A leucine on a helix of the target lies at the heart of this site, with the starting minibinder's first and third helices gathered around it. The target is a mismatch-specific DNA-glycosylase from Micrococcales, possibly just one domain of it. Every structure and binding outcome here comes from computation, and none is measured.

Target sequence: MLPDLLAPGLRAVFCGTAPGLASAARGHYYAGPGNRFWPFLHEAGIVPEPLGPEDDSRVLAHGIGLTDLVKTLAQSHDRGLPYDVPALAAKVAAHRPAWIAFTSKEAGMQAARWLGRPRPGLGEQGWTFEGARVFVLPSPSGRNQGRAAYDGRATRLAWWSELGRLLG

Starting binder, 63 residues: SRPLTAAEARRAEALLRQLHERGYVDEFWAMASREFREDPDFDPGSDLAVFRLLEKFFRLKAQ

Computed backbone of the complex, before any changes:
Amino acid sequence: MLPDLLAPGLRAVFCGTAPGLASAARGHYYAGPGNRFWPFLHEAGIVPEPLGPEDDSRVLAHGIGLTDLVKTLAQSHDRGLPYDVPALAAKVAAHRPAWIAFTSKEAGMQAARWLGRPRPGLGEQGWTFEGARVFVLPSPSGRNQGRAAYDGRATRLAWWSELGRLLG
Amino acid sequence: SRPLTAAEARRAEALLRQLHERGYVDEFWAMASREFREDPDFDPGSDLAVFRLLEKFFRLKAQ
């Protein structure tokens, strides 16, 4: 439903599980009402200017790529292995980003399982994915808020800001 | 509410294809945005809620 936004040598590729139906209907990444992806990118210092869903193709100019583990909604519900981690691995090997940032624990867990590793916590991982460094972010979805803590930090933005510092 | 069933996901994809191929994206989103504002029970982060709006949109188009 949403095309990959990839180029060689990116600072980071952000990878979620699958597009939400609102984002798919709008034709832009992270376009569901209440989603904090775009505000977090700017607030974390990852991009120098505020961007919105309609600007999603412009992330490449900032060294940022976007993809998902599942490219269709039917694939995510019809298959016994709904997440296509081998396809992601091929994309990362081909484009050689410095980082891959999973935009939820679920997305990070799928990559870890594929590598035979235990379920990851939030933050920088001690392992690489096809040569890329790995960070697991708390989901920017509006449905992932109001918690007392996110793996020991008070806010989701604290984790997004940590990634921003690491990207330099 | 609940995740889509596999059958609902397949139908949602078919409706999304029609939405994009026929150039209805802006029109649909205008309707959807109004529904989200006017009904406090709609959860715009719910795929089921958005799916029901896709079905409604195309039902109205067929009239």

The binder's first helix runs past target L21, A25 and the loop around L73, while its second reaches target R26 and P33. Each trial mutates the incumbent, the best design so far, which at first is the starting binder.

## Trial 1: position 36

Q: Is F to Y at position 36 predicted to impair binding?

A: Yes, it is. Binder F36, in the second helix, rests against target P33, and tyrosine adds contact with G34. Elsewhere, however, binder A9 leaves target L73 and H77, and binder R10 loses its salt bridge to target D78. These distant losses may outweigh the local gain.

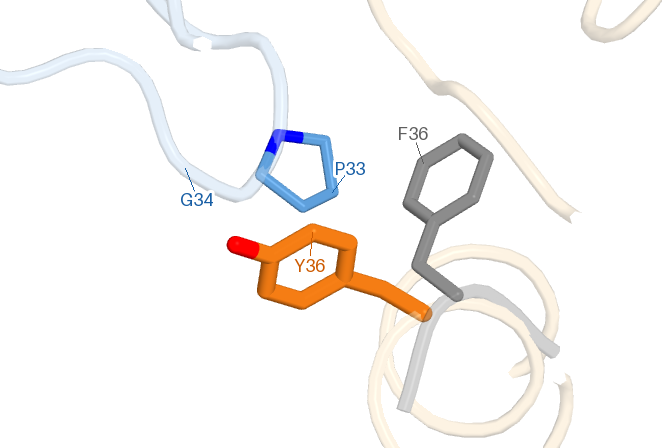
F to Y at position 36 beside target P33 and G34, with the old side chain gray, the new one orange and target residues blue. These views use one predicted model apiece and draw its polar contacts as dashes; the text goes by what most predictions agree on, which may be fewer bonds.

## Trial 2: position 51

Q: Might F to E at position 51 make this a weaker binder?

A: Yes, weaker in the prediction. Either side chain only grazes target L21 from the third helix, but binder A9 and E13 lose target L73, and binder L16 loses target L21. Replacing a greasy ring with a charge may unsettle the binder's own packing.

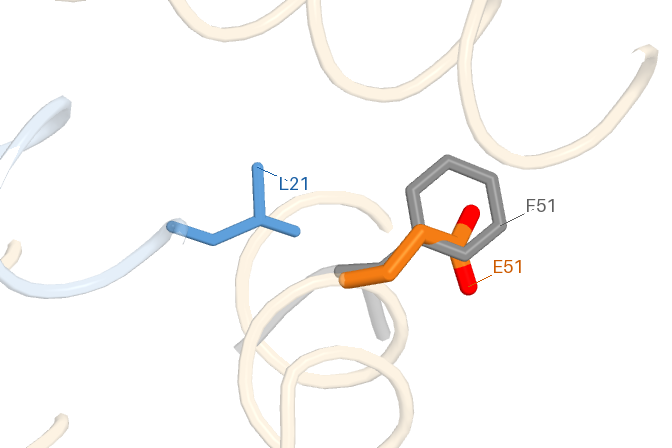
F to E at position 51, near target L21.

## Trial 3: position 54

Q: Is L to F at position 54 an upgrade?

A: No, a predicted downgrade. Binder L54, in the third helix, sits against target L21, and the ring also reaches A25. Despite some other new contacts, binder L4 loses its hydrogen bond to target H77, and binder A9 leaves target L73 and H77. The extra bulk may shift the first helix.

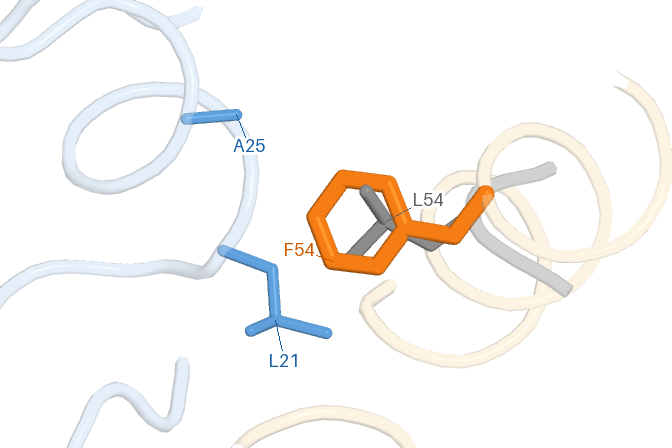
L to F at position 54, with target L21 and A25.

## Trial 4: positions 13 and 50

Q: Is the variant with E to R at position 13 and V to A at position 50 better, worse or the same?

A: Far worse, as computed, with no reliable placement on the target. In the incumbent, binder E13 hydrogen-bonds to the backbone of target L73 and A74, and binder V50 covers target L21 and A22. Either the reversed charge or the smaller hydrophobic side chain could be responsible.

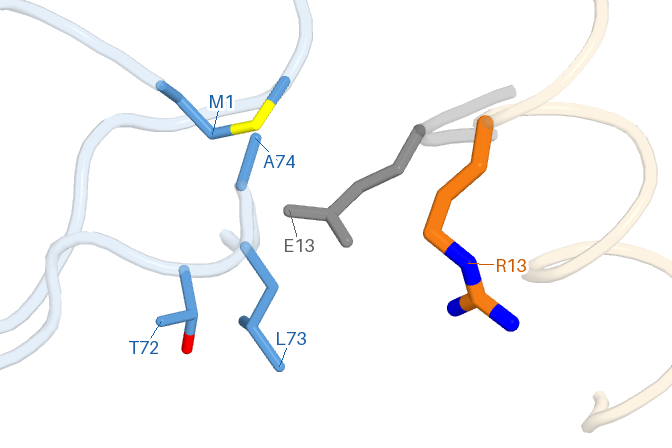
E to R at position 13, with target M1, T72, L73 and A74.

## Trial 5: positions 12 and 45

Q: Do A to F at position 12 and G to N at position 45 strengthen, weaken or preserve binding?

A: They weaken it greatly, by this estimate, and the pose becomes uncertain. Binder A12 lies against target L21, where a ring may not fit. Binder G45 hydrogen-bonds to target R143 through its backbone, in a loop that may need glycine's flexibility. The two effects cannot be separated.

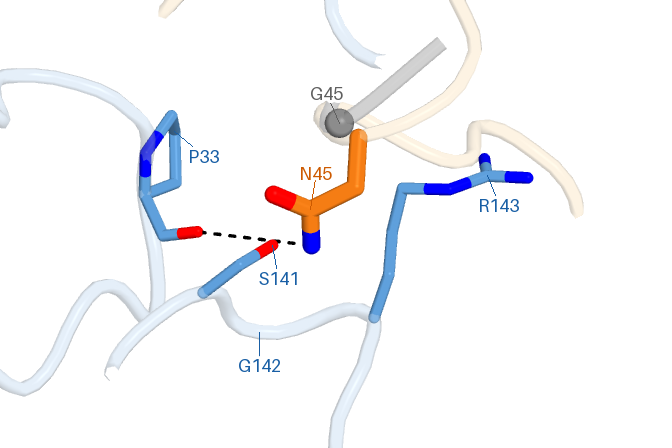
G to N at position 45, with target P33, S141, G142 and R143.

## Trial 6: positions 9 and 36

Q: Do A to V at position 9 and F to Y at position 36 impair binding?

A: No, they greatly improve predicted binding, and both are carried into a new incumbent. Binder V9 keeps alanine's contact with target L73 and trades H77 for Q75. Binder Y36 extends from target P33 to G34 and R143. Binder L4 switches its hydrogen bonding from target H77 to S76, backbone to backbone, while the salt bridge from binder R10 disappears.

Tyrosine alone does worse in trial 1, so valine appears to make the difference, perhaps by seating the first helix more snugly. Whether it needs the tyrosine is untested.

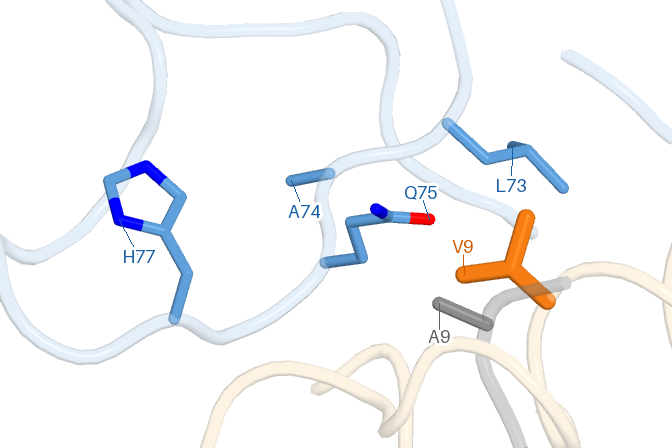
A to V at position 9, with target L73, A74, Q75 and H77.

## Trial 7: positions 11 and 33

Q: Might R to E at position 11 and S to E at position 33 make a weaker binder?

A: Yes, much weaker in the prediction. Binder position 11 has no lasting target contact either way, and binder position 33 gives up only a faint touch on target P33. Yet binder P3 and L4 lose packing and backbone pairing with target S76. The local contacts do not explain this.

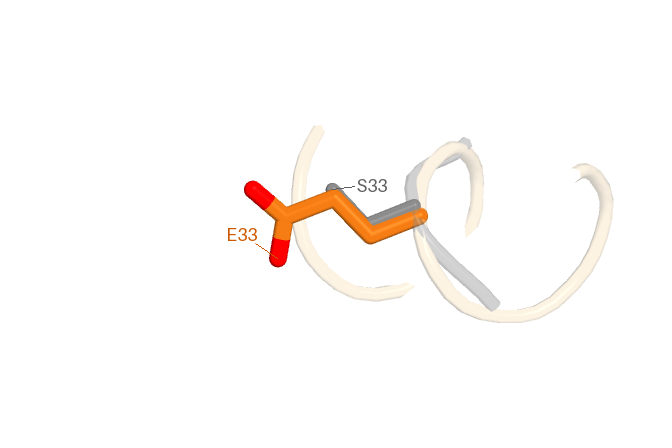
S to E at position 33, with no target residue close enough to draw.

## Trial 8: positions 4 and 28

Q: Is L to Q at position 4, with F to L at position 28, an upgrade?

A: No, a large predicted downgrade. Binder L4, in the opening loop, hydrogen-bonds to target S76, whereas glutamine merely brushes Q75. Binder F28 presses on target A25, which leucine hardly reaches, and binder W29 loses target A31 and G32. Either mutation could account for the decline.

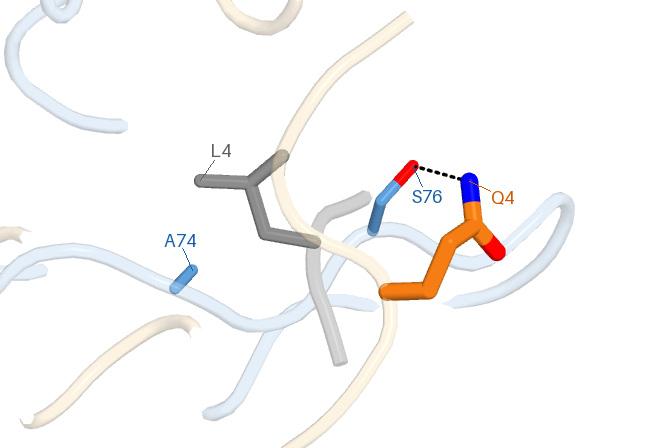
L to Q at position 4, with target A74 and S76.

## Trial 9: positions 4 and 40

Q: How does L to Y at position 4, with P to I at position 40, compare with the incumbent?

A: Far worse, as computed, and no dependable pose emerges. Tyrosine might disturb binder L4's backbone pairing with target S76. Binder P40 only skims target R143, but its rigidity may shape its loop. Neither mutation can be singled out.

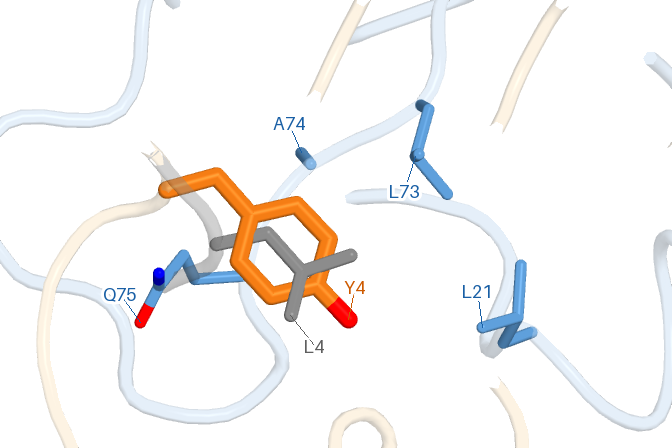
L to Y at position 4, with target L21, L73, A74 and Q75.

## Trial 10: position 28

Q: Does F to P at position 28 strengthen, weaken or preserve binding?

A: It weakens it sharply, by this estimate, leaving the placement in doubt. Proline removes the ring that meets target A25. It also lacks the backbone hydrogen a helix needs, so it probably distorts the binder's second helix.

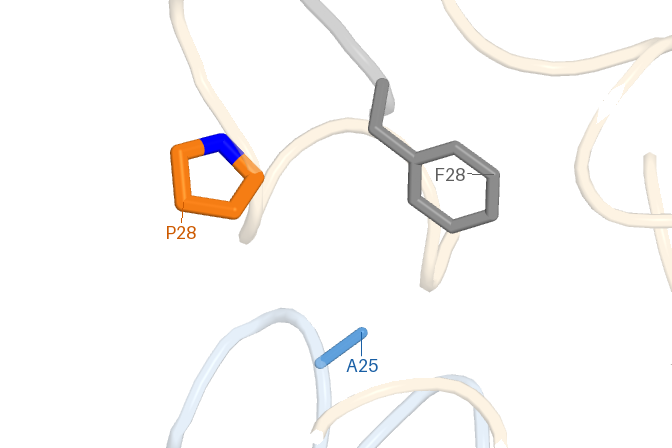
F to P at position 28, laid onto the incumbent's pose beside target A25.

## Trial 11: position 42

Q: Does F to Y at position 42 impair binding?

A: Yes, predicted binding suffers. Binder F42 hydrogen-bonds to target R143 through its backbone, while Y42 makes no lasting contact. Binder F28 also leaves target A25, and binder W29 trades target A31 and G32 for A22. The added hydroxyl may reposition the loop and the neighbouring helix.

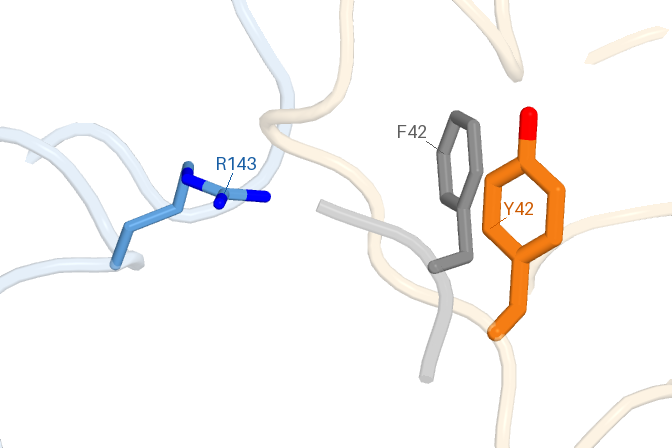
F to Y at position 42, with target R143.

## Trial 12: position 43

Q: Might D to N at position 43 make a weaker binder?

A: Yes, a far weaker one is predicted. Binder D43 lies against target R143, which asparagine scarcely meets. Binder E13 gains hydrogen bonds to target L73 and A74, but the backbone pairing with target S76 goes. The two side chains are similar in size, suggesting that negative charge matters beside the arginine.

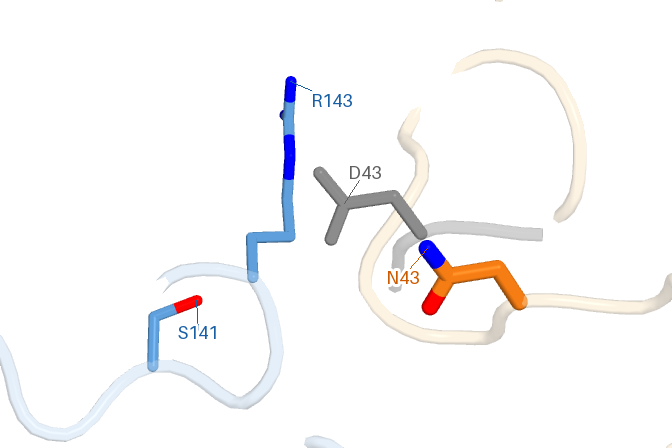
D to N at position 43, with target S141 and R143.

## Trial 13: position 4

Q: Is L to A at position 4 an upgrade?

A: No, a steep predicted downgrade, without a trustworthy pose. Binder L4 bonds to target S76 through backbone atoms, which alanine also has. The leucine side chain may therefore hold that backbone in place, a reading consistent with the glutamine and tyrosine variants.

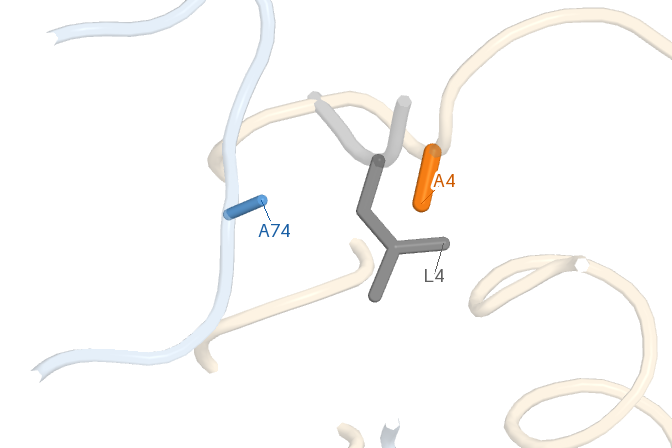
L to A at position 4, laid onto the incumbent's pose near target A74.

## Trial 14: position 36

Q: Is Y to L at position 36 better, worse or the same?

A: Far worse, as computed. Binder Y36 spans target P33, G34 and R143, and leucine holds none of them. Binder W29 also loses target A31 and G32, and binder D43 loses target R143. Both phenylalanine and tyrosine reach the proline, so an aromatic ring seems to suit this surface.

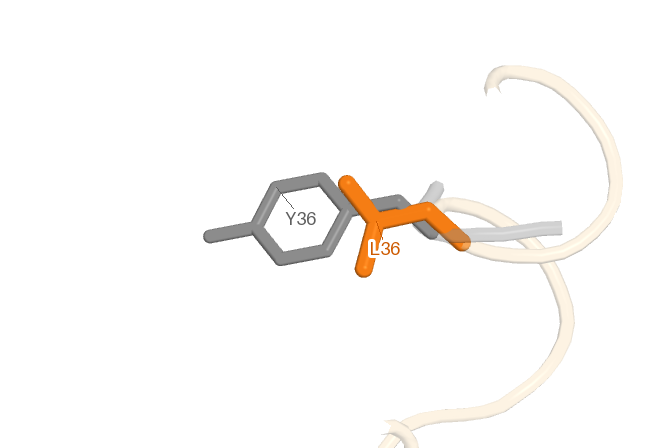
Y to L at position 36, with no target residue close enough to draw.

## Trial 15: position 13

Q: Does E to D at position 13 strengthen, weaken or preserve binding?

A: It weakens it, by this estimate. In this incumbent, binder E13 only brushes target M1 and L73, and the shorter aspartate brushes L73 alone. Packing and backbone pairing with target S76 also go. Aspartate is less favorable in helices, which may unsettle the binder's first helix.

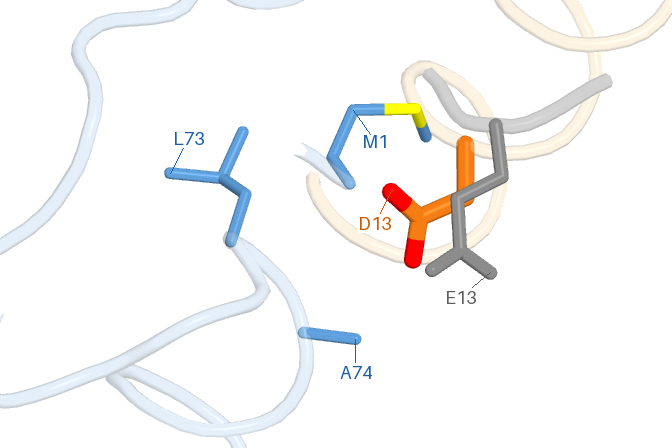
E to D at position 13, with target M1, L73 and A74.

## Trial 16: positions 28 and 32

Q: Do F to I at position 28 and A to K at position 32 impair binding?

A: Yes, severely in the prediction, and the pose is unreliable. Isoleucine may cover target A25 less well than the ring does. Lysine puts a long, charged chain where binder A32 just skirts target P33. Either could be the cause.

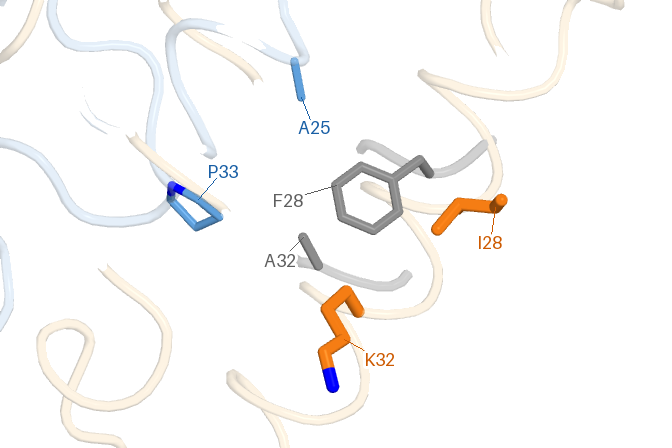
F to I at position 28 and A to K at position 32, laid onto the incumbent's pose with target A25 and P33.

## Trial 17: position 14

Q: Might A to E at position 14 make a weaker binder?

A: No, it is predicted to be stronger, and this variant becomes the incumbent. Neither side chain keeps contact with the target, although binder Y36 gains a backbone hydrogen bond to target R143. Glutamate might steady the first helix by pairing with the binder's nearby arginines, but the contacts do not establish a cause.

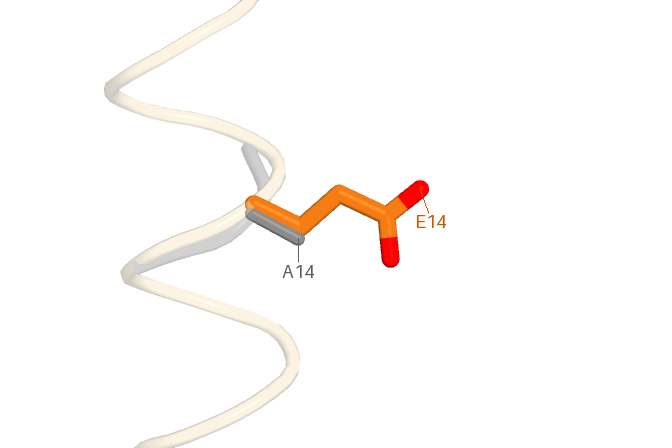
A to E at position 14, with no target residue close enough to draw.

## Trial 18: positions 16 and 40

Q: Is L to I at position 16, with P to N at position 40, an upgrade?

A: No, a large predicted downgrade. Isoleucine keeps binder L16's contacts with target L21, A24 and A25, while asparagine loses binder P40's light touch on target R143. Binder P3 and L4 let go of target S76. Altered helix packing or a looser loop could be responsible.

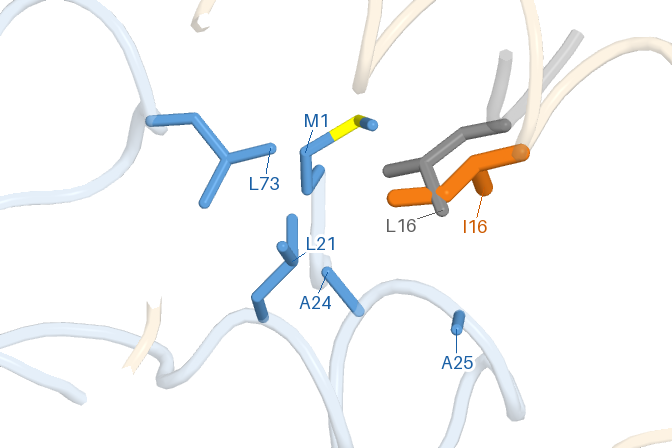
L to I at position 16, with target M1, L21, A24, A25 and L73.

## Trial 19: position 47

Q: Is D to G at position 47 better, worse or the same?

A: Far worse, as computed. Binder D47 both leans on target L21 and hydrogen-bonds to its backbone, whereas glycine makes only glancing contact. Removing the side chain probably costs a polar anchor and may loosen the third helix.

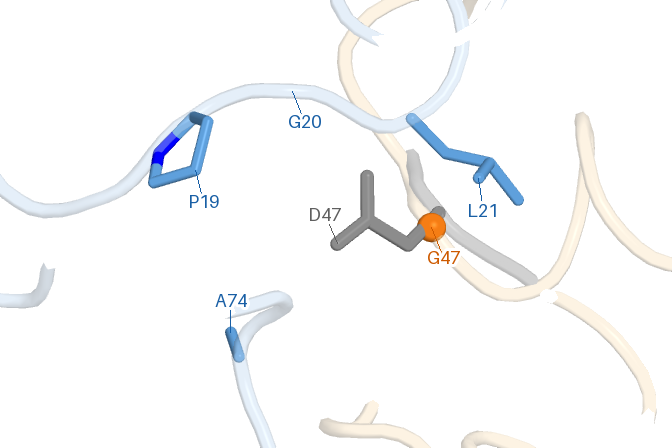
D to G at position 47, with target P19, G20, L21 and A74.

## The resulting design

The best design overall comes from trial 17 and carries A to V at position 9, A to E at position 14 and F to Y at position 36. It is predicted to bind far better than the start, with a confidently modelled interface.

Final sequence: SRPLTAAEVRRAEELLRQLHERGYVDEFWAMASREYREDPDFDPGSDLAVFRLLEKFFRLKAQ

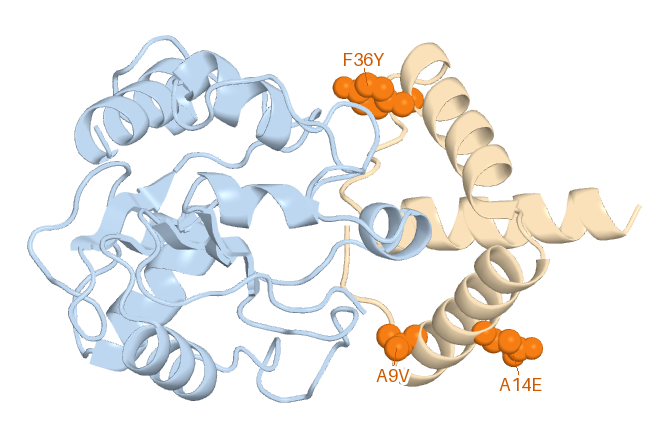
The final complex, with the target pale blue, the binder pale orange and side chains that differ from the start as orange spheres.

## What this target wants

The predictions favor a close hydrophobic fit around target L21 and A25, supplied by binder A12, L16, L19, F28, V50 and L54. Binder D47 and H20 add hydrogen bonds to the target's backbone there.

At one edge, they favor binder V9 against target L73 and Q75, with binder P3 and L4 holding target S76. At the other, they favor aromatic W29 and Y36 on the binder against target P33, although tyrosine's advantage over phenylalanine is unproven. Target R143 is met by the backbones of binder Y36, D39 and F42, and by negatively charged D43. Away from the interface, glutamate is favored at binder position 14.

The predictions discourage trimming binder L4 or D47, neutralizing D43, shortening E13, enlarging L54, adding polarity to F42 or F51, placing proline at position 28 and losing the ring at position 36. Even a conservative mutation can cost contacts far away, so each is best judged across the whole interface.